Side-chain requirements of a minibinder for a DUF7448 domain-containing protein

The starting design is a helical minibinder of 63 residues that lies across several strands and a proline-rich loop of its target, a DUF7448 domain-containing protein. None of the binders described here has been made or assayed, and all structures and effects on binding are computed.

Target sequence: MYKHASISDLLGKTIKQITGLEAGSDSVDFECEDGSLFRMYHQQDCCESVSINDIEGDTSDLVGQPLVVAEDVSSEDFPAPPGYYVESYTWTFYRLATAKGFVVIRWLGESNGYYSESVDFSRIN

Starting design: MDPFERLRRRLEARGDPELIRAFEAARRRLEARGGLSPEEIEFEVMMLEYILEFAREAIERLR

In silico complex, binder last:
């Protein structure tokens, strides 16, 4: 059974393995050395599209040392993706860092305005 | 002017060498991806500026 979590629950944890962290993905698993397993994902309602749009930074920098930054922010202040019409959109950014470096995960949620465009984060074990 | 060069000049005015290194790495990644229209390049450069400010805050905490 999934338990809702905050991205900040990763602070101080050392990630052992990350699965699914790539553009286009809608689910990422973070396995920590203490045995905890977290999922960053979107729970699909119907007709929305929510997935990772882009990733900045070297994702290998997140593994093997404790996380010292683990934050998220959502915003509609940035423009819609170029090149097509979208009725409603939400950008969600995760800022993760260890002493090795930082990674920013950029999610894009799009809908007709009636469905969730948010990103979920849960402990799954 | 090239949107990447426009951003680079703004970052150089700040005098933060770690921010310049992050910019250069991001530029290489975006250029290697290829296939971006001029509109898409402008968008990615705008997003990169935001991401670099976001990252600067994190880098300051590591010091």
């Amino acid at each position: 059974m999934y338990k809702h979590a905050s991205i900040s629950d990763l602070l101080g944890k050392t990630i052992k393995q990350i699965t699914g962290l790539e553009a286009g993905s809608d689910s990422v698993d973070f396995e920590c050395e203490d045995g905890s397993l977290f999922r960053m994902y979107h729970q699909q309602d119907c007709c929305e599209s929510v997935s990772i749009n882009d990733i900045e930074g070297d994702t290998s920098d997140l593994v093997g040392q404790p996380l010292v930054v683990a934050e998220d922010v959502s915003s509609e202040d940035f423009p819609a993706p170029p090149g097509y019409y979208v009725e409603s959109y939400t950008w969600t950014f995760y800022r993760l860092a260890t002493a090795k470096g930082f990674v920013v995960i950029r999610w894009l949620g799009e809908s007709n305005g009636y469905y969730s465009e948010s990103v979920d984060f849960s402990r799954i074990n | 002017m090239d949107p990447f060069e426009r951003l680079r000049r703004r970052l150089e005015a700040r005098g933060d060498p770690e921010l310049i290194r992050a910019f250069e790495a991001a530029r290489r990644r975006l250029e290697a991806r290829g296939g971006l229209s001029p509109e898409e390049i402008e968008f990615e450069v705008m997003m990169l500026e935001y991401i670099l400010e976001f990252a600067r805050e994190a880098i300051e905490r590591l010091r």

The binder's third helix supplies most of the interface. Its Phe43, Met47 and Tyr50 cover a patch formed by target Phe78, Pro79, Pro82, Trp91 and Phe93, while its Ile51, Phe54, Ala55 and Leu62 continue over target Val104, Phe102 and Val68. From the second helix, Arg29 forms salt bridges with target Asp54 and Glu56, and Arg33 also pairs with that aspartate. Each candidate is built on the best design so far and compared with it.

The first candidate, p.Ala55Tyr, is predicted to improve binding and is carried forward. Binder position 55, on the third helix, rests against target Phe102 both before and after the substitution. Alanine offers that ring only a methyl group, so the gain probably comes from covering the same hydrophobic partner more fully.

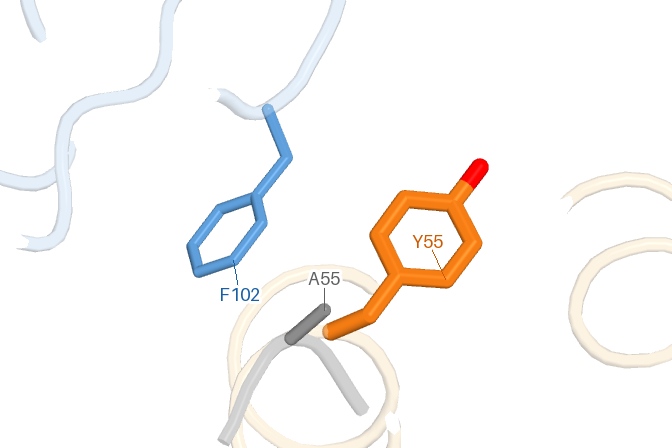
The p.Ala55Tyr site beside target Phe102, with the old side chain in gray, the new one in orange and target residues in blue. Throughout, dashed lines are the polar contacts of just the one model drawn; the discussion ignores those that don't recur across predictions.

With p.Met47Arg, the modelled interaction gets much weaker, and the methionine stays. Binder Met47 sits in the middle of the third helix's contact face, among target Phe78, Trp91, Phe93 and Arg106. The arginine variant cannot be placed reliably, so its contacts are unknown. A likely difficulty is that it brings a positive charge into a largely nonpolar site already bordered by an arginine.

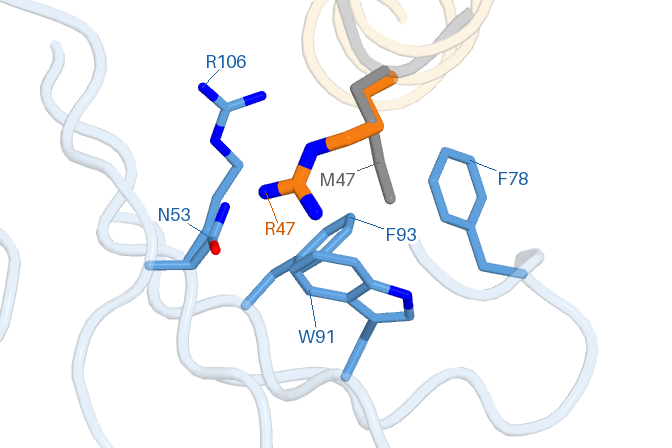
The p.Met47Arg site among target Phe78, Trp91, Phe93 and Arg106.

The pair p.Glu40Arg/p.Phe54Trp scores level with the best design so far and is not retained. Binder residue 40 still lies against target Pro82, but as arginine it comes near the like charge of target Arg106. At binder position 54, phenylalanine contacts target Arg95 and Phe102, whereas tryptophan keeps Arg95 and trades Phe102 for Val73, Phe93 and Val104. Broader packing may offset repulsion, or both substitutions may simply be neutral.

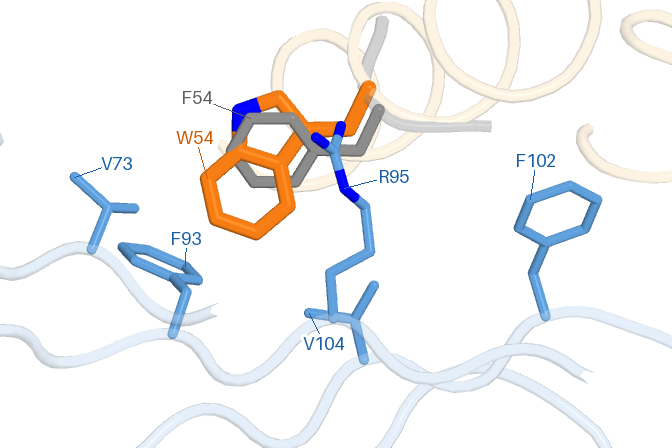
The p.Phe54Trp site with target Val73, Phe93, Arg95, Phe102 and Val104.

Predicted binding is essentially unchanged by p.Arg33Lys, and arginine remains. The salt bridge from this second-helix position to target Asp54 dwindles to a glancing contact with the shorter lysine. That bridge therefore seems dispensable, at least while the position stays positive and binder Arg29 is available to the same aspartate.

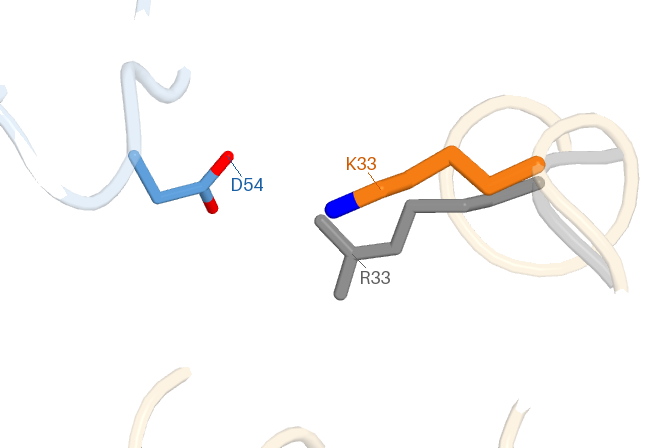
The p.Arg33Lys site next to target Asp54.

The substitution p.Tyr55Ile leaves the modelled interaction about as strong as before, so tyrosine is kept. Isoleucine takes over the contact with target Phe102, and binder Ile59, a helical turn away, now reaches that ring too. Position 55 thus appears to benefit from hydrophobic bulk beyond that of alanine, without needing an aromatic ring.

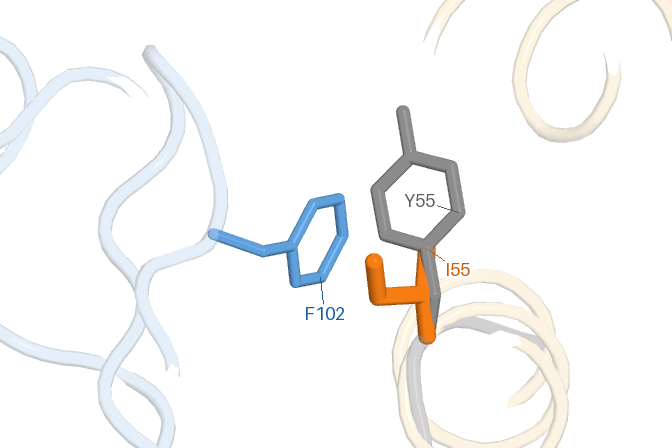
The p.Tyr55Ile site and target Phe102.

Combining p.Met47Ile/p.Tyr50Arg makes no appreciable difference to predicted binding, and neither is adopted. Binder Ile47 loses the methionine's contact with target Trp91 but holds on to Phe78, Phe93 and Arg106. Binder Arg50 still leans on target Phe78, though it lacks the tyrosine's contact with Phe93. Isoleucine is plausibly tolerated at position 47, where arginine is not, because it keeps the site nonpolar.

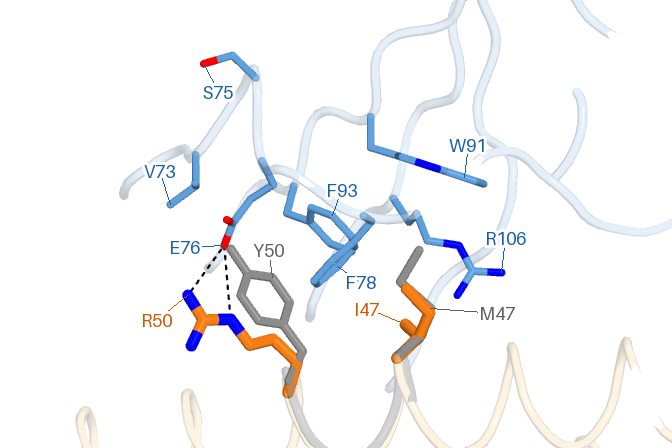
The p.Met47Ile/p.Tyr50Arg sites with target Phe78, Trp91, Phe93 and Arg106.

The candidate p.Glu44Arg/p.Glu57Phe scores far below the best design so far and is discarded. Binder Glu44 bridges to target Arg106 while lying near the like charge of target Asp54; arginine reverses this, pairing with the aspartate and approaching Arg106. Binder Glu57 only grazes target Arg95, and phenylalanine there finds no lasting partner. Elsewhere, binder Phe43 gains target Phe78, Ala80 and Pro81, while binder Glu40 leaves Pro82. Either the charge reversal or an unpartnered hydrophobic ring could be responsible.

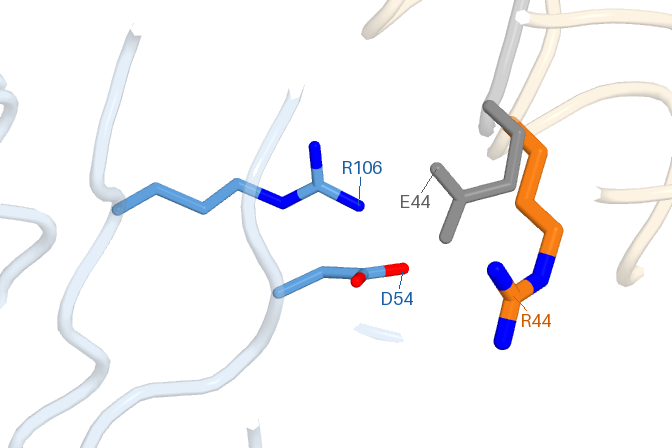
The p.Glu44Arg site with target Asp54 and Arg106.

For p.Met47Ile/p.Ala58Val, the modelled interaction holds steady, and the design is left as it is. Isoleucine again preserves the contacts of binder Met47 except that with target Trp91. Toward the end of the third helix, Val58 keeps the alanine's contact with target Phe102 and adds Val69. Modest hydrophobic exchanges appear acceptable at both positions, though together they bring no gain.

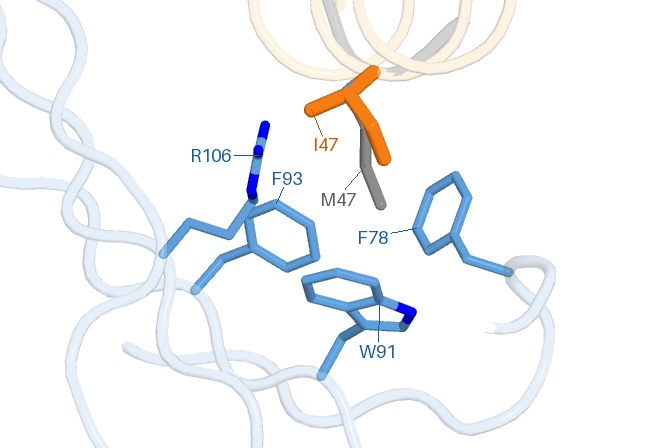
The p.Met47Ile site among target Phe78, Trp91, Phe93 and Arg106.

The pair p.Phe43Leu/p.Ile59Arg scores above the best design so far, and both substitutions are carried forward. Binder Leu43 retains the phenylalanine's contacts with target Pro79 and Trp91 but gives up Pro82. Binder Ile59 has no stable partner, whereas Arg59 brushes target Phe102, and binder Arg33 now lies near the like charge of target Arg106. These contacts do not readily explain the gain, and neither substitution can be credited alone.

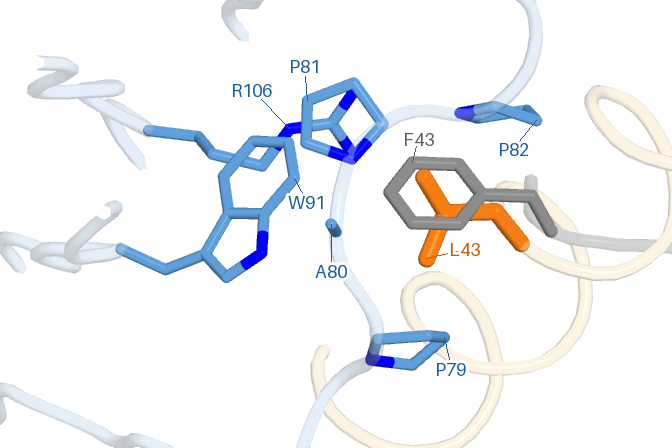
The p.Phe43Leu site beside the target loop from Pro79 to Pro82, with Trp91 and Arg106.

On the second helix, p.Arg29Leu is predicted to impair binding severely and is rejected. The salt bridges to target Asp54 and Glu56 disappear, and leucine makes no persistent contact in their place. The far end of the interface also changes: binder Ala58 leaves target Phe102, while binder Arg61 and Leu62 meet target Val69 and Thr98, respectively. The acidic pair apparently needs a long, positively charged partner, which may also help to orient the binder.

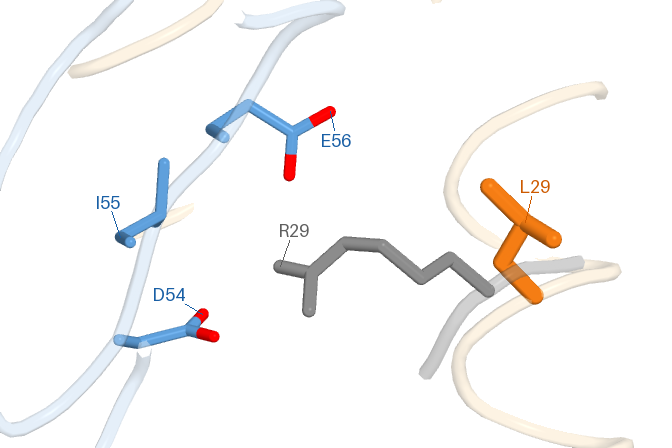
The p.Arg29Leu site facing target Asp54, Ile55 and Glu56.

The modelled interaction gets much weaker with p.Tyr50Met/p.Arg59Ile, which is set aside. Binder Met50 touches target Phe78 and Phe93 as tyrosine does, while the return to Ile59 removes a marginal contact with target Phe102. Binder Phe54 also loses target Val104, and binder Ala58 loses Phe102, suggesting looser seating of the helix. Since an earlier pair tolerates arginine at position 50, the result does not show that tyrosine is indispensable.

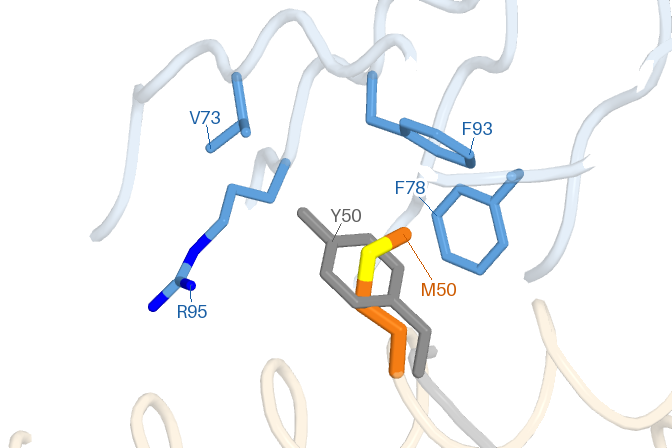
The p.Tyr50Met site with target Val73, Phe78, Phe93 and Arg95.

Next, p.Ile51Thr/p.Leu62Lys scores below the best design so far and is not kept. Binder Thr51 meets target Glu56 and Val104, as isoleucine does. Binder Lys62 preserves the leucine's contacts with target Val68 and Phe102, adds Ala99, and hydrogen-bonds to the backbone of Thr98 and Ala99. The loss may reflect reduced nonpolar surface at position 51 or the cost of stripping water from the lysine, which new hydrogen bonds need not repay.

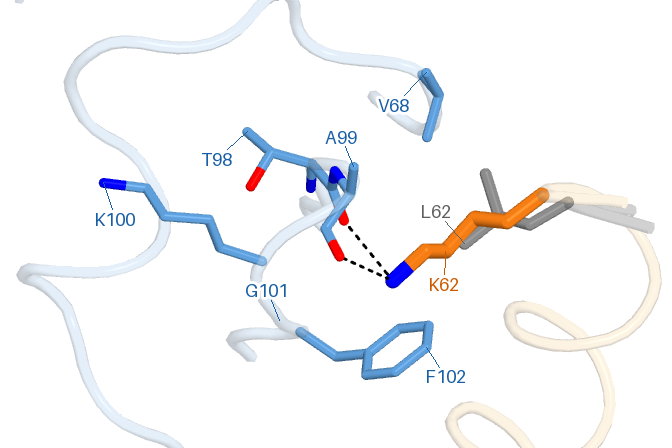
The p.Leu62Lys site near target Val68, Thr98, Ala99 and Phe102.

Introducing p.Ala26Lys is predicted to impair binding, so alanine stays. On the second helix, Ala26 scarcely reaches target Glu56, whereas lysine forms salt bridges with both Asp54 and Glu56. Binder Arg33, however, loses its own bridge to the aspartate. With binder Arg29 already serving this acidic patch, another cation probably competes for the same partners and crowds like charges together.

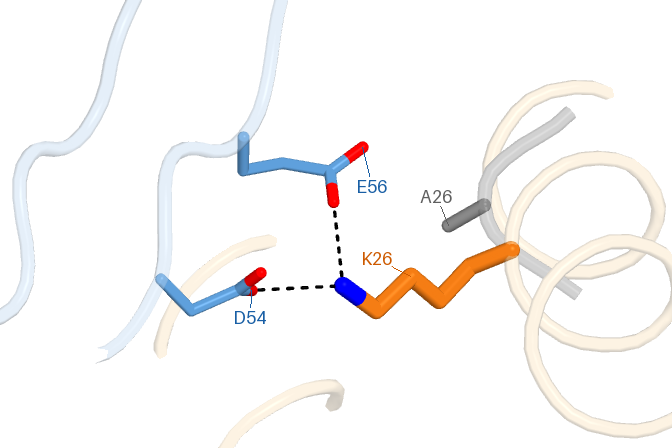
The p.Ala26Lys site opposite target Asp54 and Glu56.

With p.Glu18Trp, the modelled interaction gets stronger, and this candidate becomes the best design so far. Binder Glu18, early in the second helix, has no regular contact with the target, but tryptophan reaches target Phe102. Binder Arg59 also settles against that ring. The large indole likely helps to enclose a hydrophobic side chain that the third helix only partly covers.

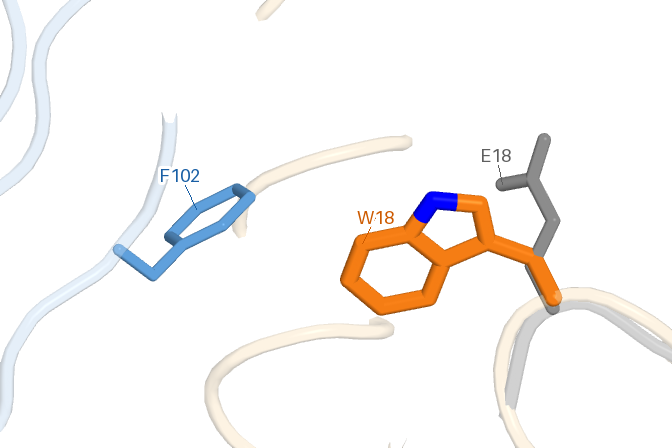
The p.Glu18Trp site and target Phe102.

The candidate p.Arg29Val scores far below this new design and is dropped. Like leucine, valine forfeits the salt bridges to target Asp54 and Glu56 and establishes nothing in return, and binder Trp18 also comes away from target Phe102. Similar results with two nonpolar side chains support the inference that the charge pairing anchors the second helix.

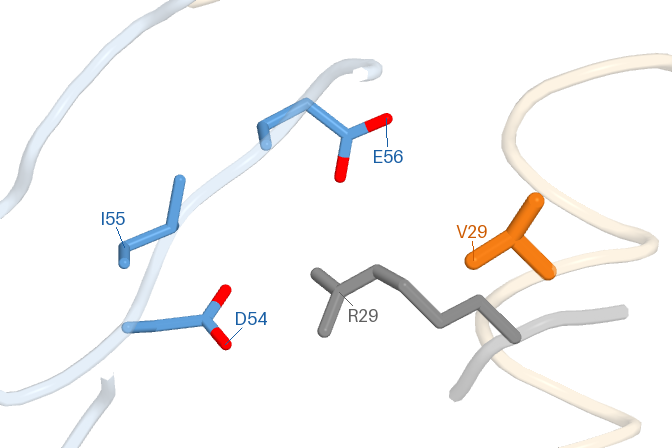
The p.Arg29Val site facing target Asp54, Ile55 and Glu56.

On the third helix, p.Ala58Tyr is predicted to impair binding greatly, and alanine is retained. Tyrosine maintains the contact with target Phe102, adds Ala97 and hydrogen-bonds to the backbone of Thr98. Yet binder Trp18 and Arg59 both lose Phe102, and binder Arg61 loses a salt bridge to target Glu71. Given that valine is tolerated here in an earlier pair, the much larger ring probably displaces its neighbours from the target.

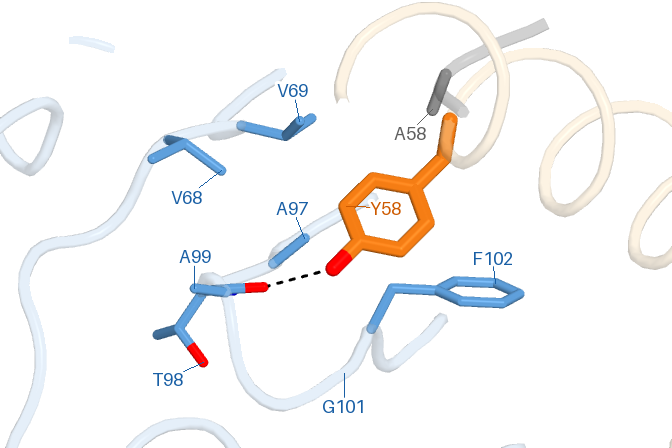
The p.Ala58Tyr site with target Val68, Val69, Ala97, Thr98 and Phe102.

After p.Glu44Gln, the modelled interaction is weaker, so glutamate remains. Glutamine has nearly the same shape but no charge, which removes the repulsion from target Asp54 and reduces the salt bridge with target Arg106 to a hydrogen bond. The bridge appears to be worth more than the repulsion costs, a reading consistent with the earlier candidate containing binder Arg44.

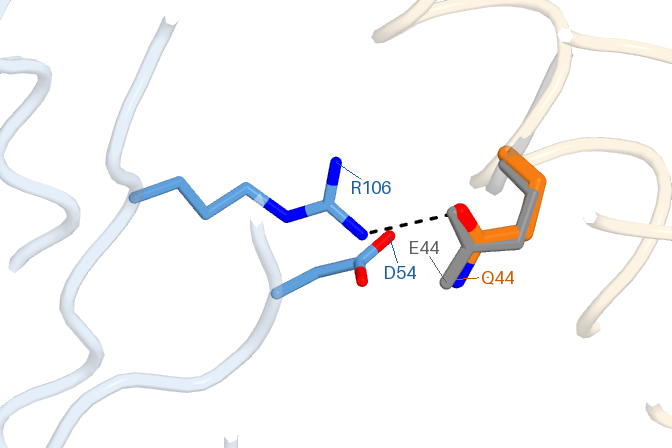
The p.Glu44Gln site with target Asp54 and Arg106.

The pair p.Leu43Trp/p.Ile51Ser scores far below the best design so far and is not adopted. Binder Trp43 keeps target Trp91, exchanges Pro79 for Ala80, Pro81 and Pro82, and hydrogen-bonds to the Ala80 backbone. Binder Ser51 merely skims target Glu56, Phe93 and Val104, where isoleucine sits firmly against Glu56 and Val104. Binder Glu40, Met46 and Phe54 lose target Pro82, Phe78 and Val69, respectively. Both candidates with a small polar residue at position 51 fare poorly, but neither isolates it, and bulk at position 43 may contribute here.

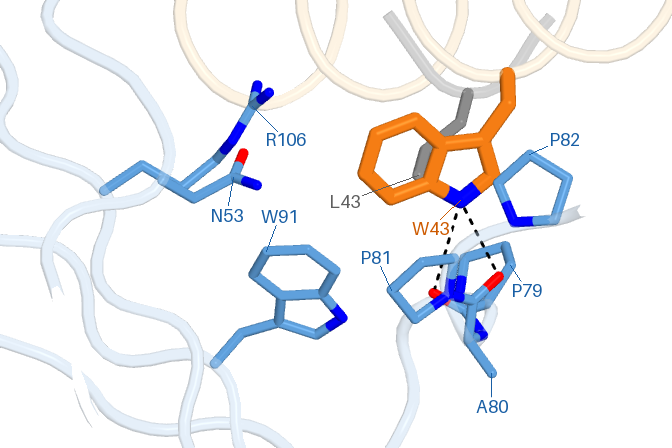
The p.Leu43Trp site beside the target loop from Pro79 to Pro82, with Trp91 and Arg106.

The best design overall carries p.Glu18Trp/p.Phe43Leu/p.Ala55Tyr/p.Ile59Arg. It scores far above the starting design, and its interface is predicted with confidence.

Final design: MDPFERLRRRLEARGDPWLIRAFEAARRRLEARGGLSPEEIELEVMMLEYILEFYREARERLR

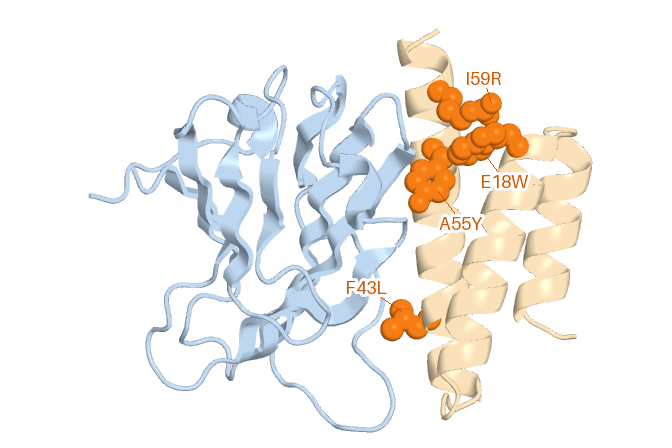
The final complex, with the target in pale blue, the binder in pale orange and the side chains that differ from the start as orange spheres.

The predictions favor a binder that combines a hydrophobic helical face with well-placed charges. The clearest charge requirements are binder Arg29 against target Asp54 and Glu56, and binder Glu44 against target Arg106, while position 33 accepts arginine or lysine. The target's aromatic patch around Phe78 and Phe93 calls for a nonpolar residue at binder position 47, either methionine or isoleucine. Evidence from paired substitutions, which is less certain, supports leucine at binder position 43 and isoleucine at 51. Target Phe102 is best surrounded, with binder Trp18, tyrosine or isoleucine at 55, a small residue at 58 and Arg59 alongside.

The predictions disfavor a positive charge at binder position 47, removal of the charge at 29 or 44, an extra cation at 26, a large ring at 58 and, probably, a small polar residue at 51. On this surface, a new salt bridge or hydrogen bond is not expected to help if it displaces contacts that the binder already makes.